# Mutational analysis of a minibinder against a YtkA-like protein

The target was a YtkA-like domain-containing protein from Campylobacterales.

Target sequence: MKTLAKLLFVALLGAGTLHAAAFEKVANSNATHVTLTAEKPLTTGSNTIMLVIGDEKLSDAQVSIKVFMPAMPGMAHMEEMSEAKNLGGGKYETEVNFSMPGTWQMQILITPKEGKAIRVKTSFNI

Starting binder: SLQAEREFRKLFRDFVRTQRRLLREYRRNPGDDEKREYIRQQMTNAGYYFEYMSRKIYAKYYLQ

Modelled complex:
Amino acid sequence: MKTLAKLLFVALLGAGTLHAAAFEKVANSNATHVTLTAEKPLTTGSNTIMLVIGDEKLSDAQVSIKVFMPAMPGMAHMEEMSEAKNLGGGKYETEVNFSMPGTWQMQILITPKEGKAIRVKTSFNI
Amino acid sequence: SLQAEREFRKLFRDFVRTQRRLLREYRRNPGDDEKREYIRQQMTNAGYYFEYMSRKIYAKYYLQ
């Protein structure tokens, strides 16, 4: 009986967790970690993305987002840019538009009030 | 439309050239899993770009 209860408990926790964070990815650059989340799976069109930056020195920064596809001969440069709203406490929110499906690159430019800007890179399949 | 057909033919030719080039690069890198995966991503993106631009050409000349 205890084994069945444990299995049911894990299944309930797993289902709830998946629903609460439909998309989650950690992007790293050296000691800087950015957690990206969204309430819905990422898709073409506009997506609301939350960014959490754990470094206290970056808790009050300007955060810019660029998404693009690498250039190739015969293909126009596909690029979208957005600024993230500072929610305080190292949390940021942005709207990102993906104009077509495929693998997109993302650059997150974090500019603190003092110190050097930090660039964090990651990629997504849309 | 003659103009739409010209734009589509160019798009198709560029797509075919890109895919042939990428396939050649893929075949030249046996055992390099990271590079082969990147090339596969580029080939997939080229396909999506072709579909996206095909729709844009159609909309430009046939939808107002």

All structures and effects on binding were computed, and none has been tested by experiment.

## Helix 2 and the methionine-rich surface

The first candidate was Q42M, at a helix 2 glutamine that packed against target M72. It yielded a binder predicted to grip the target about as firmly as the incumbent, the best design so far, here the starting binder. Methionine kept the contact, suggesting that the polar tip of glutamine was dispensable.

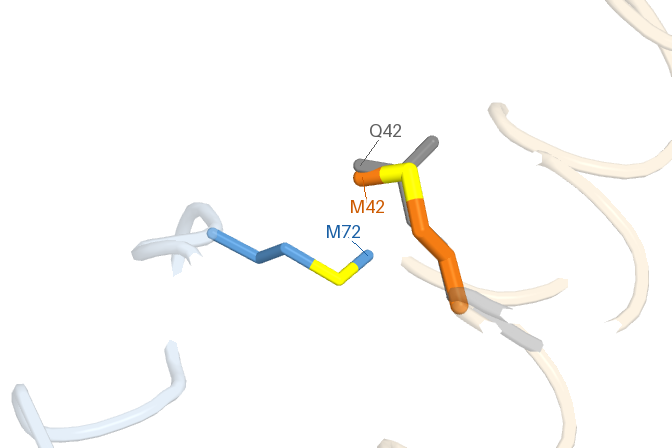
Q42M beside target M72, with the old side chain in gray, the new one in orange and target residues in blue. Here and below, any dashes link polar atoms that lie close in one sampled model; the text counts only contacts that most of the models share.

In L22A+N45F, the original helix 1 leucine grazed target M72, while the helix 2 asparagine lay against target M69 and T103 and hydrogen-bonded to the T103 backbone. With these mutations, binding was expected to be poorer, and no reliable pose emerged. Phenylalanine cannot hydrogen-bond through its side chain and alanine has little reach, so either could have contributed.

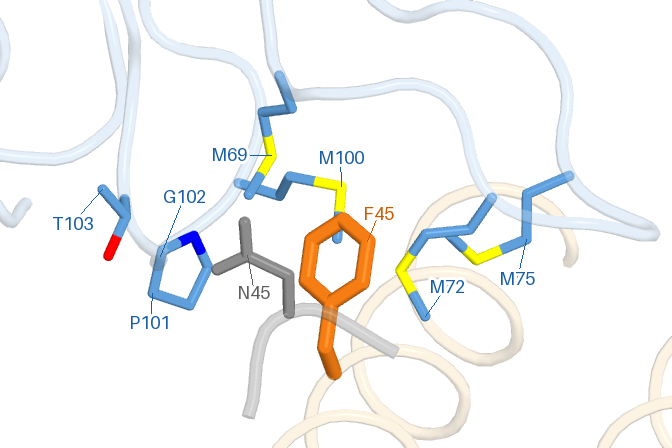
N45F with target M69, M72, M75 and M100 to T103.

Y38L+Y49F replaced two helix 2 tyrosines. Y38 brushed target P70; Y49 packed against target M75, A76, M78 and M100 and hydrogen-bonded to the A76 backbone. Of the incumbent and this variant, the better predicted binder was the incumbent. The variant's placement was uncertain. Losing the Y49 hydroxyl was a plausible cause, although it was not tested alone.

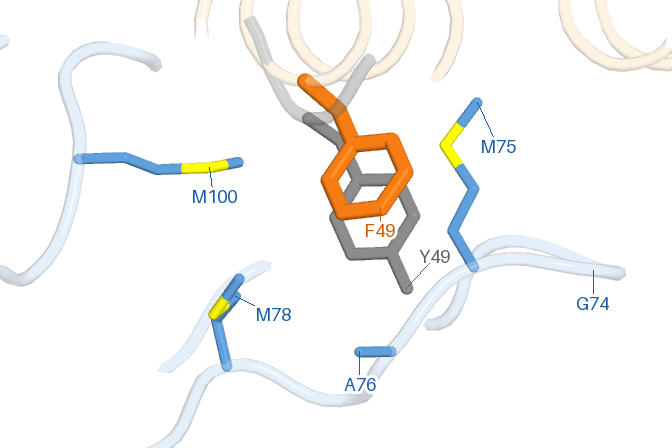
Y49F among target G74, M75, A76, M78 and M100.

Y48F removed the hydroxyl from a helix 2 ring resting on target loop residues P101 and G102. In terms of predicted binding, it was neither a gain nor a loss. Phenylalanine covered the same residues, so the ring apparently provided the contact.

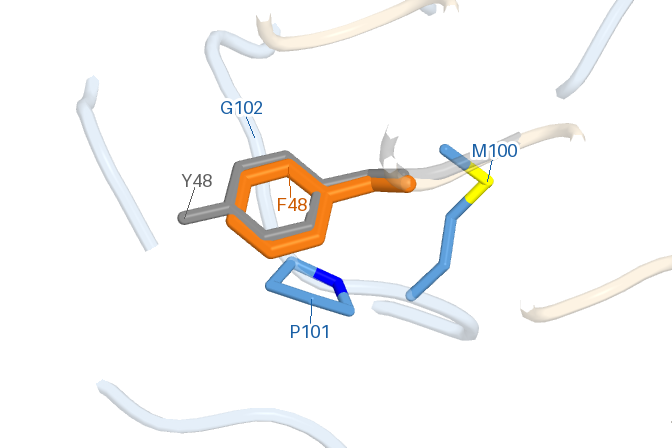
Y48F beside target M100, P101 and G102.

Y52V shortened a side chain one turn further along, which lay against target M78, S99 and M100. The resulting binder was predicted to hold the target about as firmly as the incumbent. Valine only skimmed target M100 and P101, implying that the tyrosine's broader packing added little.

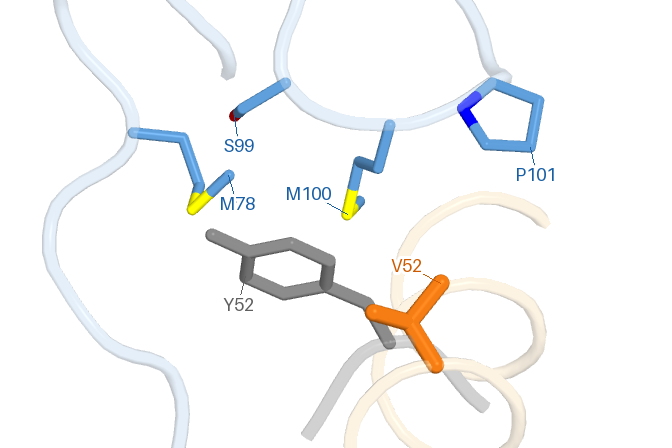
Y52V with target M78, S99, M100 and P101.

Y38F+Y52F kept the rings near target P70 and against target M78, S99 and M100, but removed both hydroxyls. Binding was expected to be comparable. Neither hydroxyl seemed necessary, though the pose was too uncertain to assign contacts.

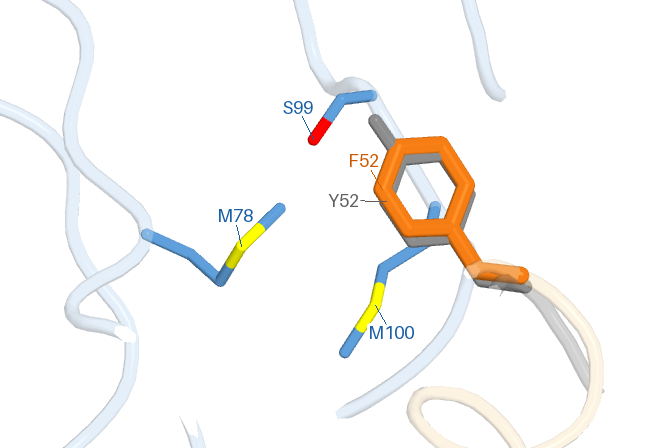
Y52F beside target M78, S99 and M100.

N45P changed only the asparagine that contacted target M69 and bonded to the T103 backbone. The incumbent was the better modeled binder of the two, and the variant could not be placed with confidence. Proline lacks the side-chain amide and disrupts helical hydrogen bonding, so it may have harmed both the contact and helix 2 itself.

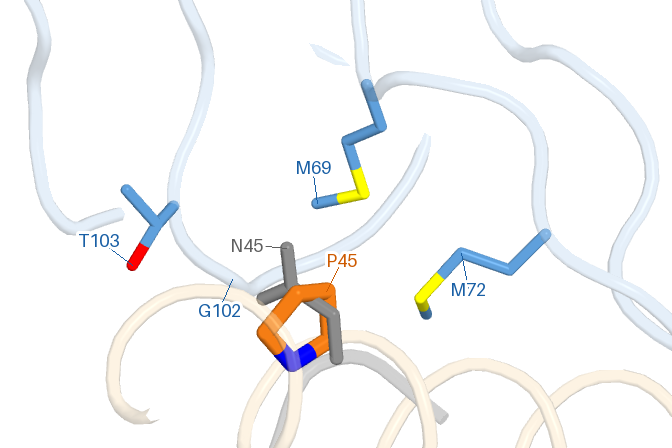
N45P with target M69, M72, G102 and T103.

Q41L+Y52K altered a helix 2 glutamine lightly touching target T103 and the tyrosine against target M78, S99 and M100. In predicted binding, this was a step backward, with no dependable pose. Since valine and phenylalanine had been tolerated at position 52, a charge beside the methionines may have been unfavorable, but Q41L could also have been responsible.

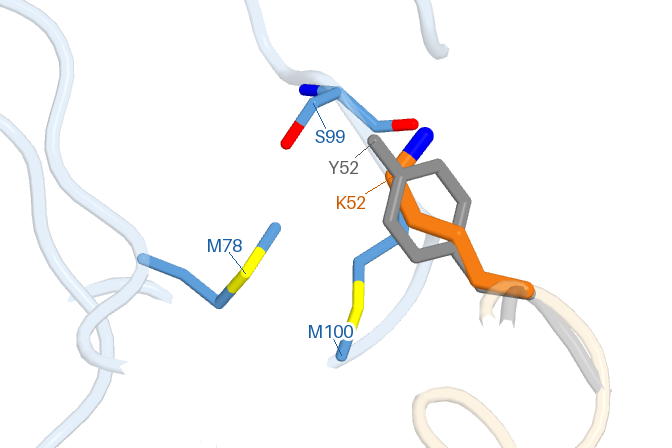
Y52K, overlaid on the earlier design's pose, with target M78, S99 and M100.

Y49W enlarged the ring that sat among target M75, A76, M78 and M100 and bonded to the A76 backbone. It gave a binder predicted to grip less firmly than the incumbent, and its binding geometry remained unresolved. As with Y49F, the hydroxyl was lost, suggesting that aromatic character alone was insufficient here.

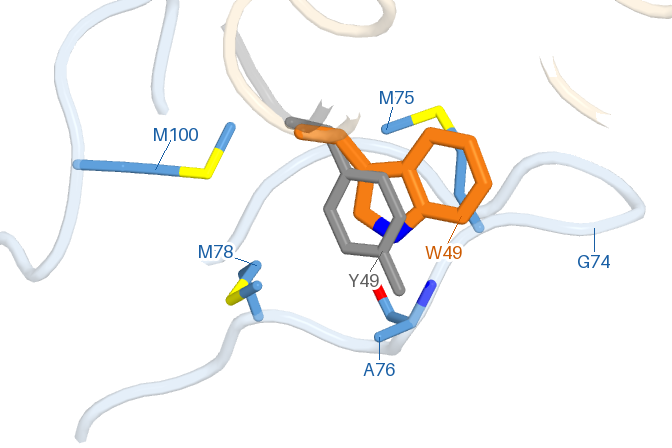
Y49W among target G74, M75, A76, M78 and M100.

## Around the target's M72–M75 loop

D14N+Q42R changed a helix 1 aspartate with no persistent target contact and the glutamine against target M72. Binding was expected to be much the same. N14 brushed target G74, and R42 still packed against M72. Glutamine, methionine and arginine all have aliphatic stems, which probably sufficed at position 42.

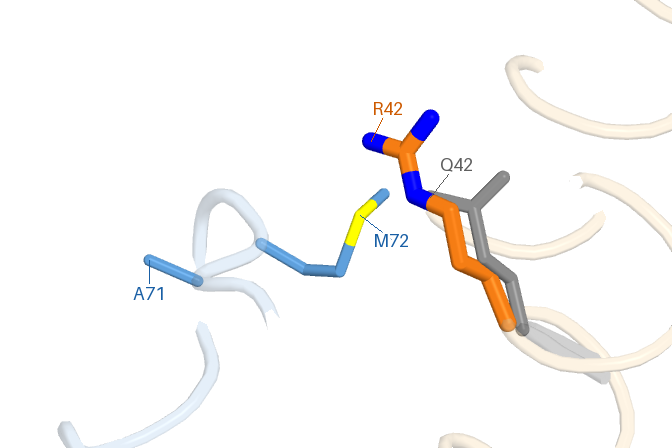
Q42R beside target A71 and M72.

R21E reversed the charge of a helix 1 residue that grazed target P73. Neither this variant nor the incumbent emerged as the better predicted binder. Glutamate made the same marginal contact, so the sign of the charge appeared unimportant.

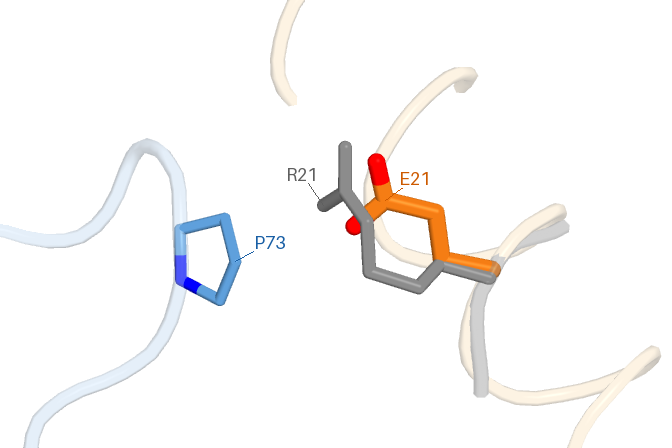
R21E beside target P73.

T18L replaced a helix 1 threonine hydrogen-bonded to the backbone of target P73. For modeled binding, it was neither an advance nor a setback. Leucine lost the bond but packed against target M72 and M75, and the nonpolar contact may have compensated.

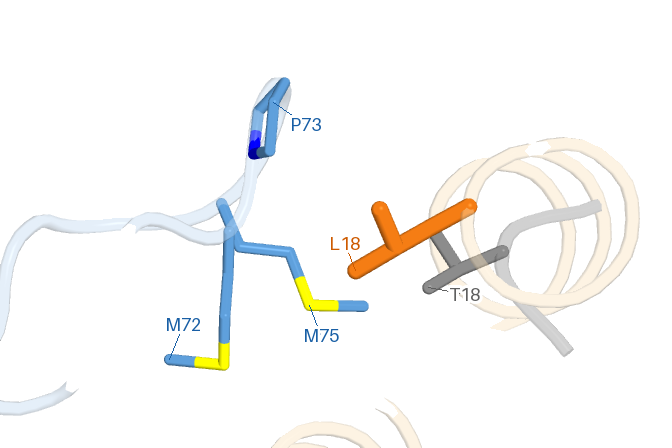
T18L with target M72, P73 and M75.

R21Y+A46V changed the arginine near target P73 and a helix 2 alanine just reaching target M72. It yielded a binder predicted to grip more firmly, which became the incumbent. The pose shifted: Y21 lightly touched target M72 and V46 target M75, while binder T18 and L22 now packed against P73 and M72, respectively. The gain may have come from better seating of the loop, and could not be assigned to either mutation.

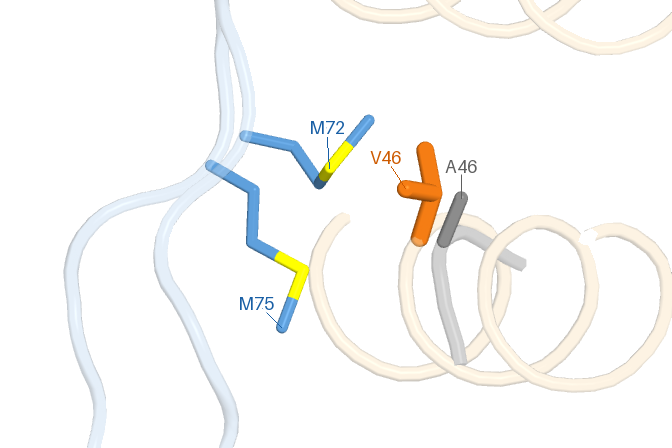
A46V with target M72 and M75.

## The helix 2 contacts at target P101–T103

N45Q+Y48N was made on this new incumbent, in which N45 packed against target M69 and M75 and bonded to the T103 backbone, and Y48 covered target P101 and G102. Binding was expected to be far poorer, and no convincing pose was found. The longer glutamine may have misplaced the amide, while asparagine removed the ring that Y48F had preserved; their effects were not separated.

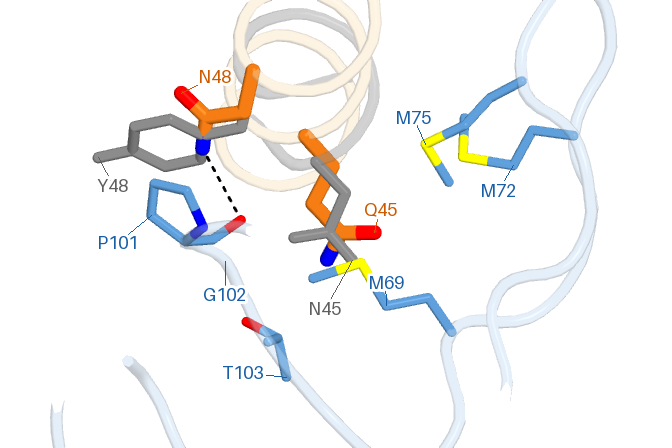
N45Q+Y48N with target M69, M72, M75, P101, G102 and T103.

## Helix 1

Y21G+L22M replaced a tyrosine that skimmed target M72 and a leucine packed against it. Neither variant nor incumbent was clearly the better predicted binder, so the incumbent stayed. G21 made no lasting contact, but M22 retained M72 and binder V46 now packed against it too. Nonpolar neighbors apparently could cover this methionine without the ring.

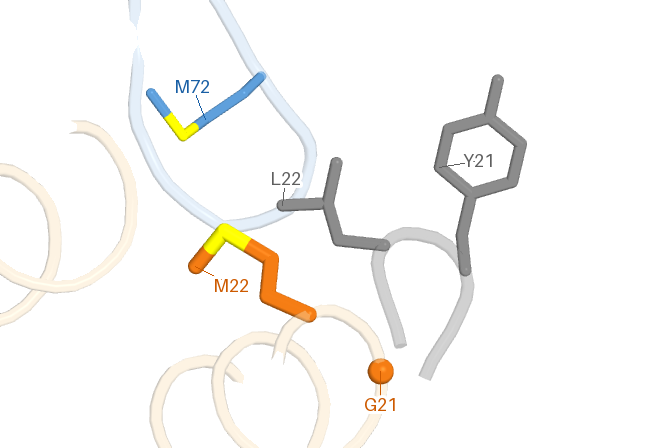
Y21G+L22M around target M72.

T18S removed a methyl group from the threonine that packed against target P73 and bonded to its backbone. In predicted binding, it was a large improvement, and it was carried forward. S18 contacted target M72 and hydrogen-bonded to the backbones of P73 and M75, including a main-chain bond with P73. Binder R17 and Y21 gained packing against P73, and V46 against M72, although Y49 lost its packing against target A76. The smaller residue probably let the loop approach more closely while keeping the hydroxyl that leucine had lacked.

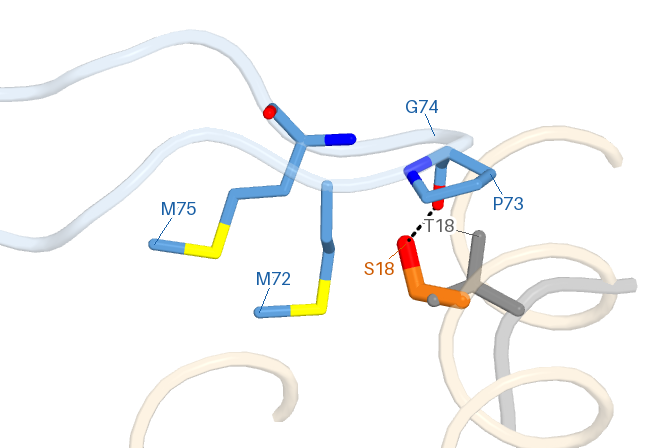
T18S with target M72, P73, G74 and M75.

F12G+F15H replaced two helix 1 phenylalanines, neither in steady contact with the target. Binding was expected to be better, and the candidate became the incumbent. The new residues also stayed clear of the target. Binder Y49 regained its hydrogen bond to the target A76 backbone, while S18 lost its M72 packing and main-chain bond with P73. These contacts did not readily explain the gain, which was presumably indirect.

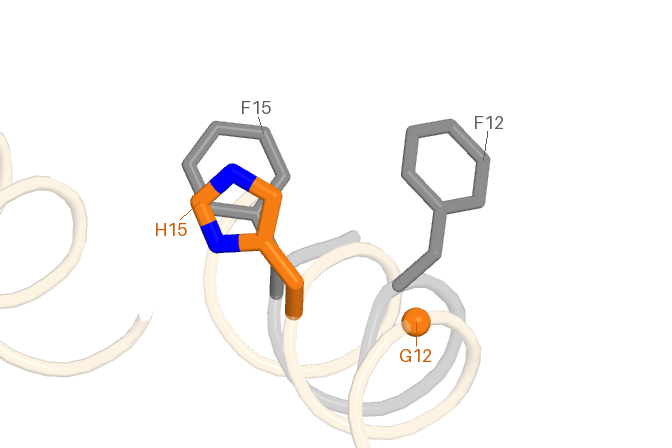
F12G+F15H, with no target residue near enough to be drawn.

## The final interface

The best design carried F12G+F15H+T18S+R21Y+A46V. It was predicted to bind far better than the starting binder, with a confidently modeled interface.

Final binder: SLQAEREFRKLGRDHVRSQRYLLREYRRNPGDDEKREYIRQQMTNVGYYFEYMSRKIYAKYYLQ

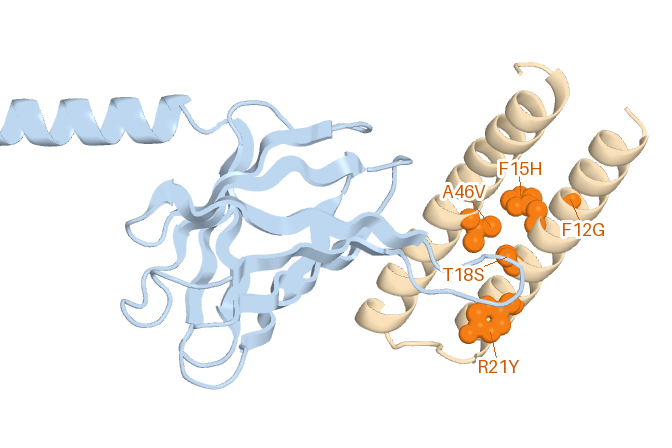
The final complex, with the target in pale blue, the binder in pale orange and side chains differing from the start as orange spheres.

The predictions favored a binder that combines nonpolar packing on the target's methionines and prolines with hydrogen bonds to its backbone. In the final model, binder S18, N45 and Y49 bonded to target P73, T103 and A76, respectively. Position 18 did best with a small hydroxyl-bearing side chain, 45 with asparagine, and 49 with tyrosine, whose ring also met target M75, M78 and M100.

Around these anchors, the models supported an aromatic ring at binder position 48 over target P101 and G102, and nonpolar side chains at 22 and 46 against target M72. Position 42 accepted varied long side chains, 52 tolerated smaller or aromatic nonpolar ones, and 21 was permissive.

The predictions argued against proline at 45 and tryptophan at 49. Phenylalanine at either position, glutamine at 45, asparagine at 48 and lysine at 52 were also suspect, although each was tested only alongside another mutation.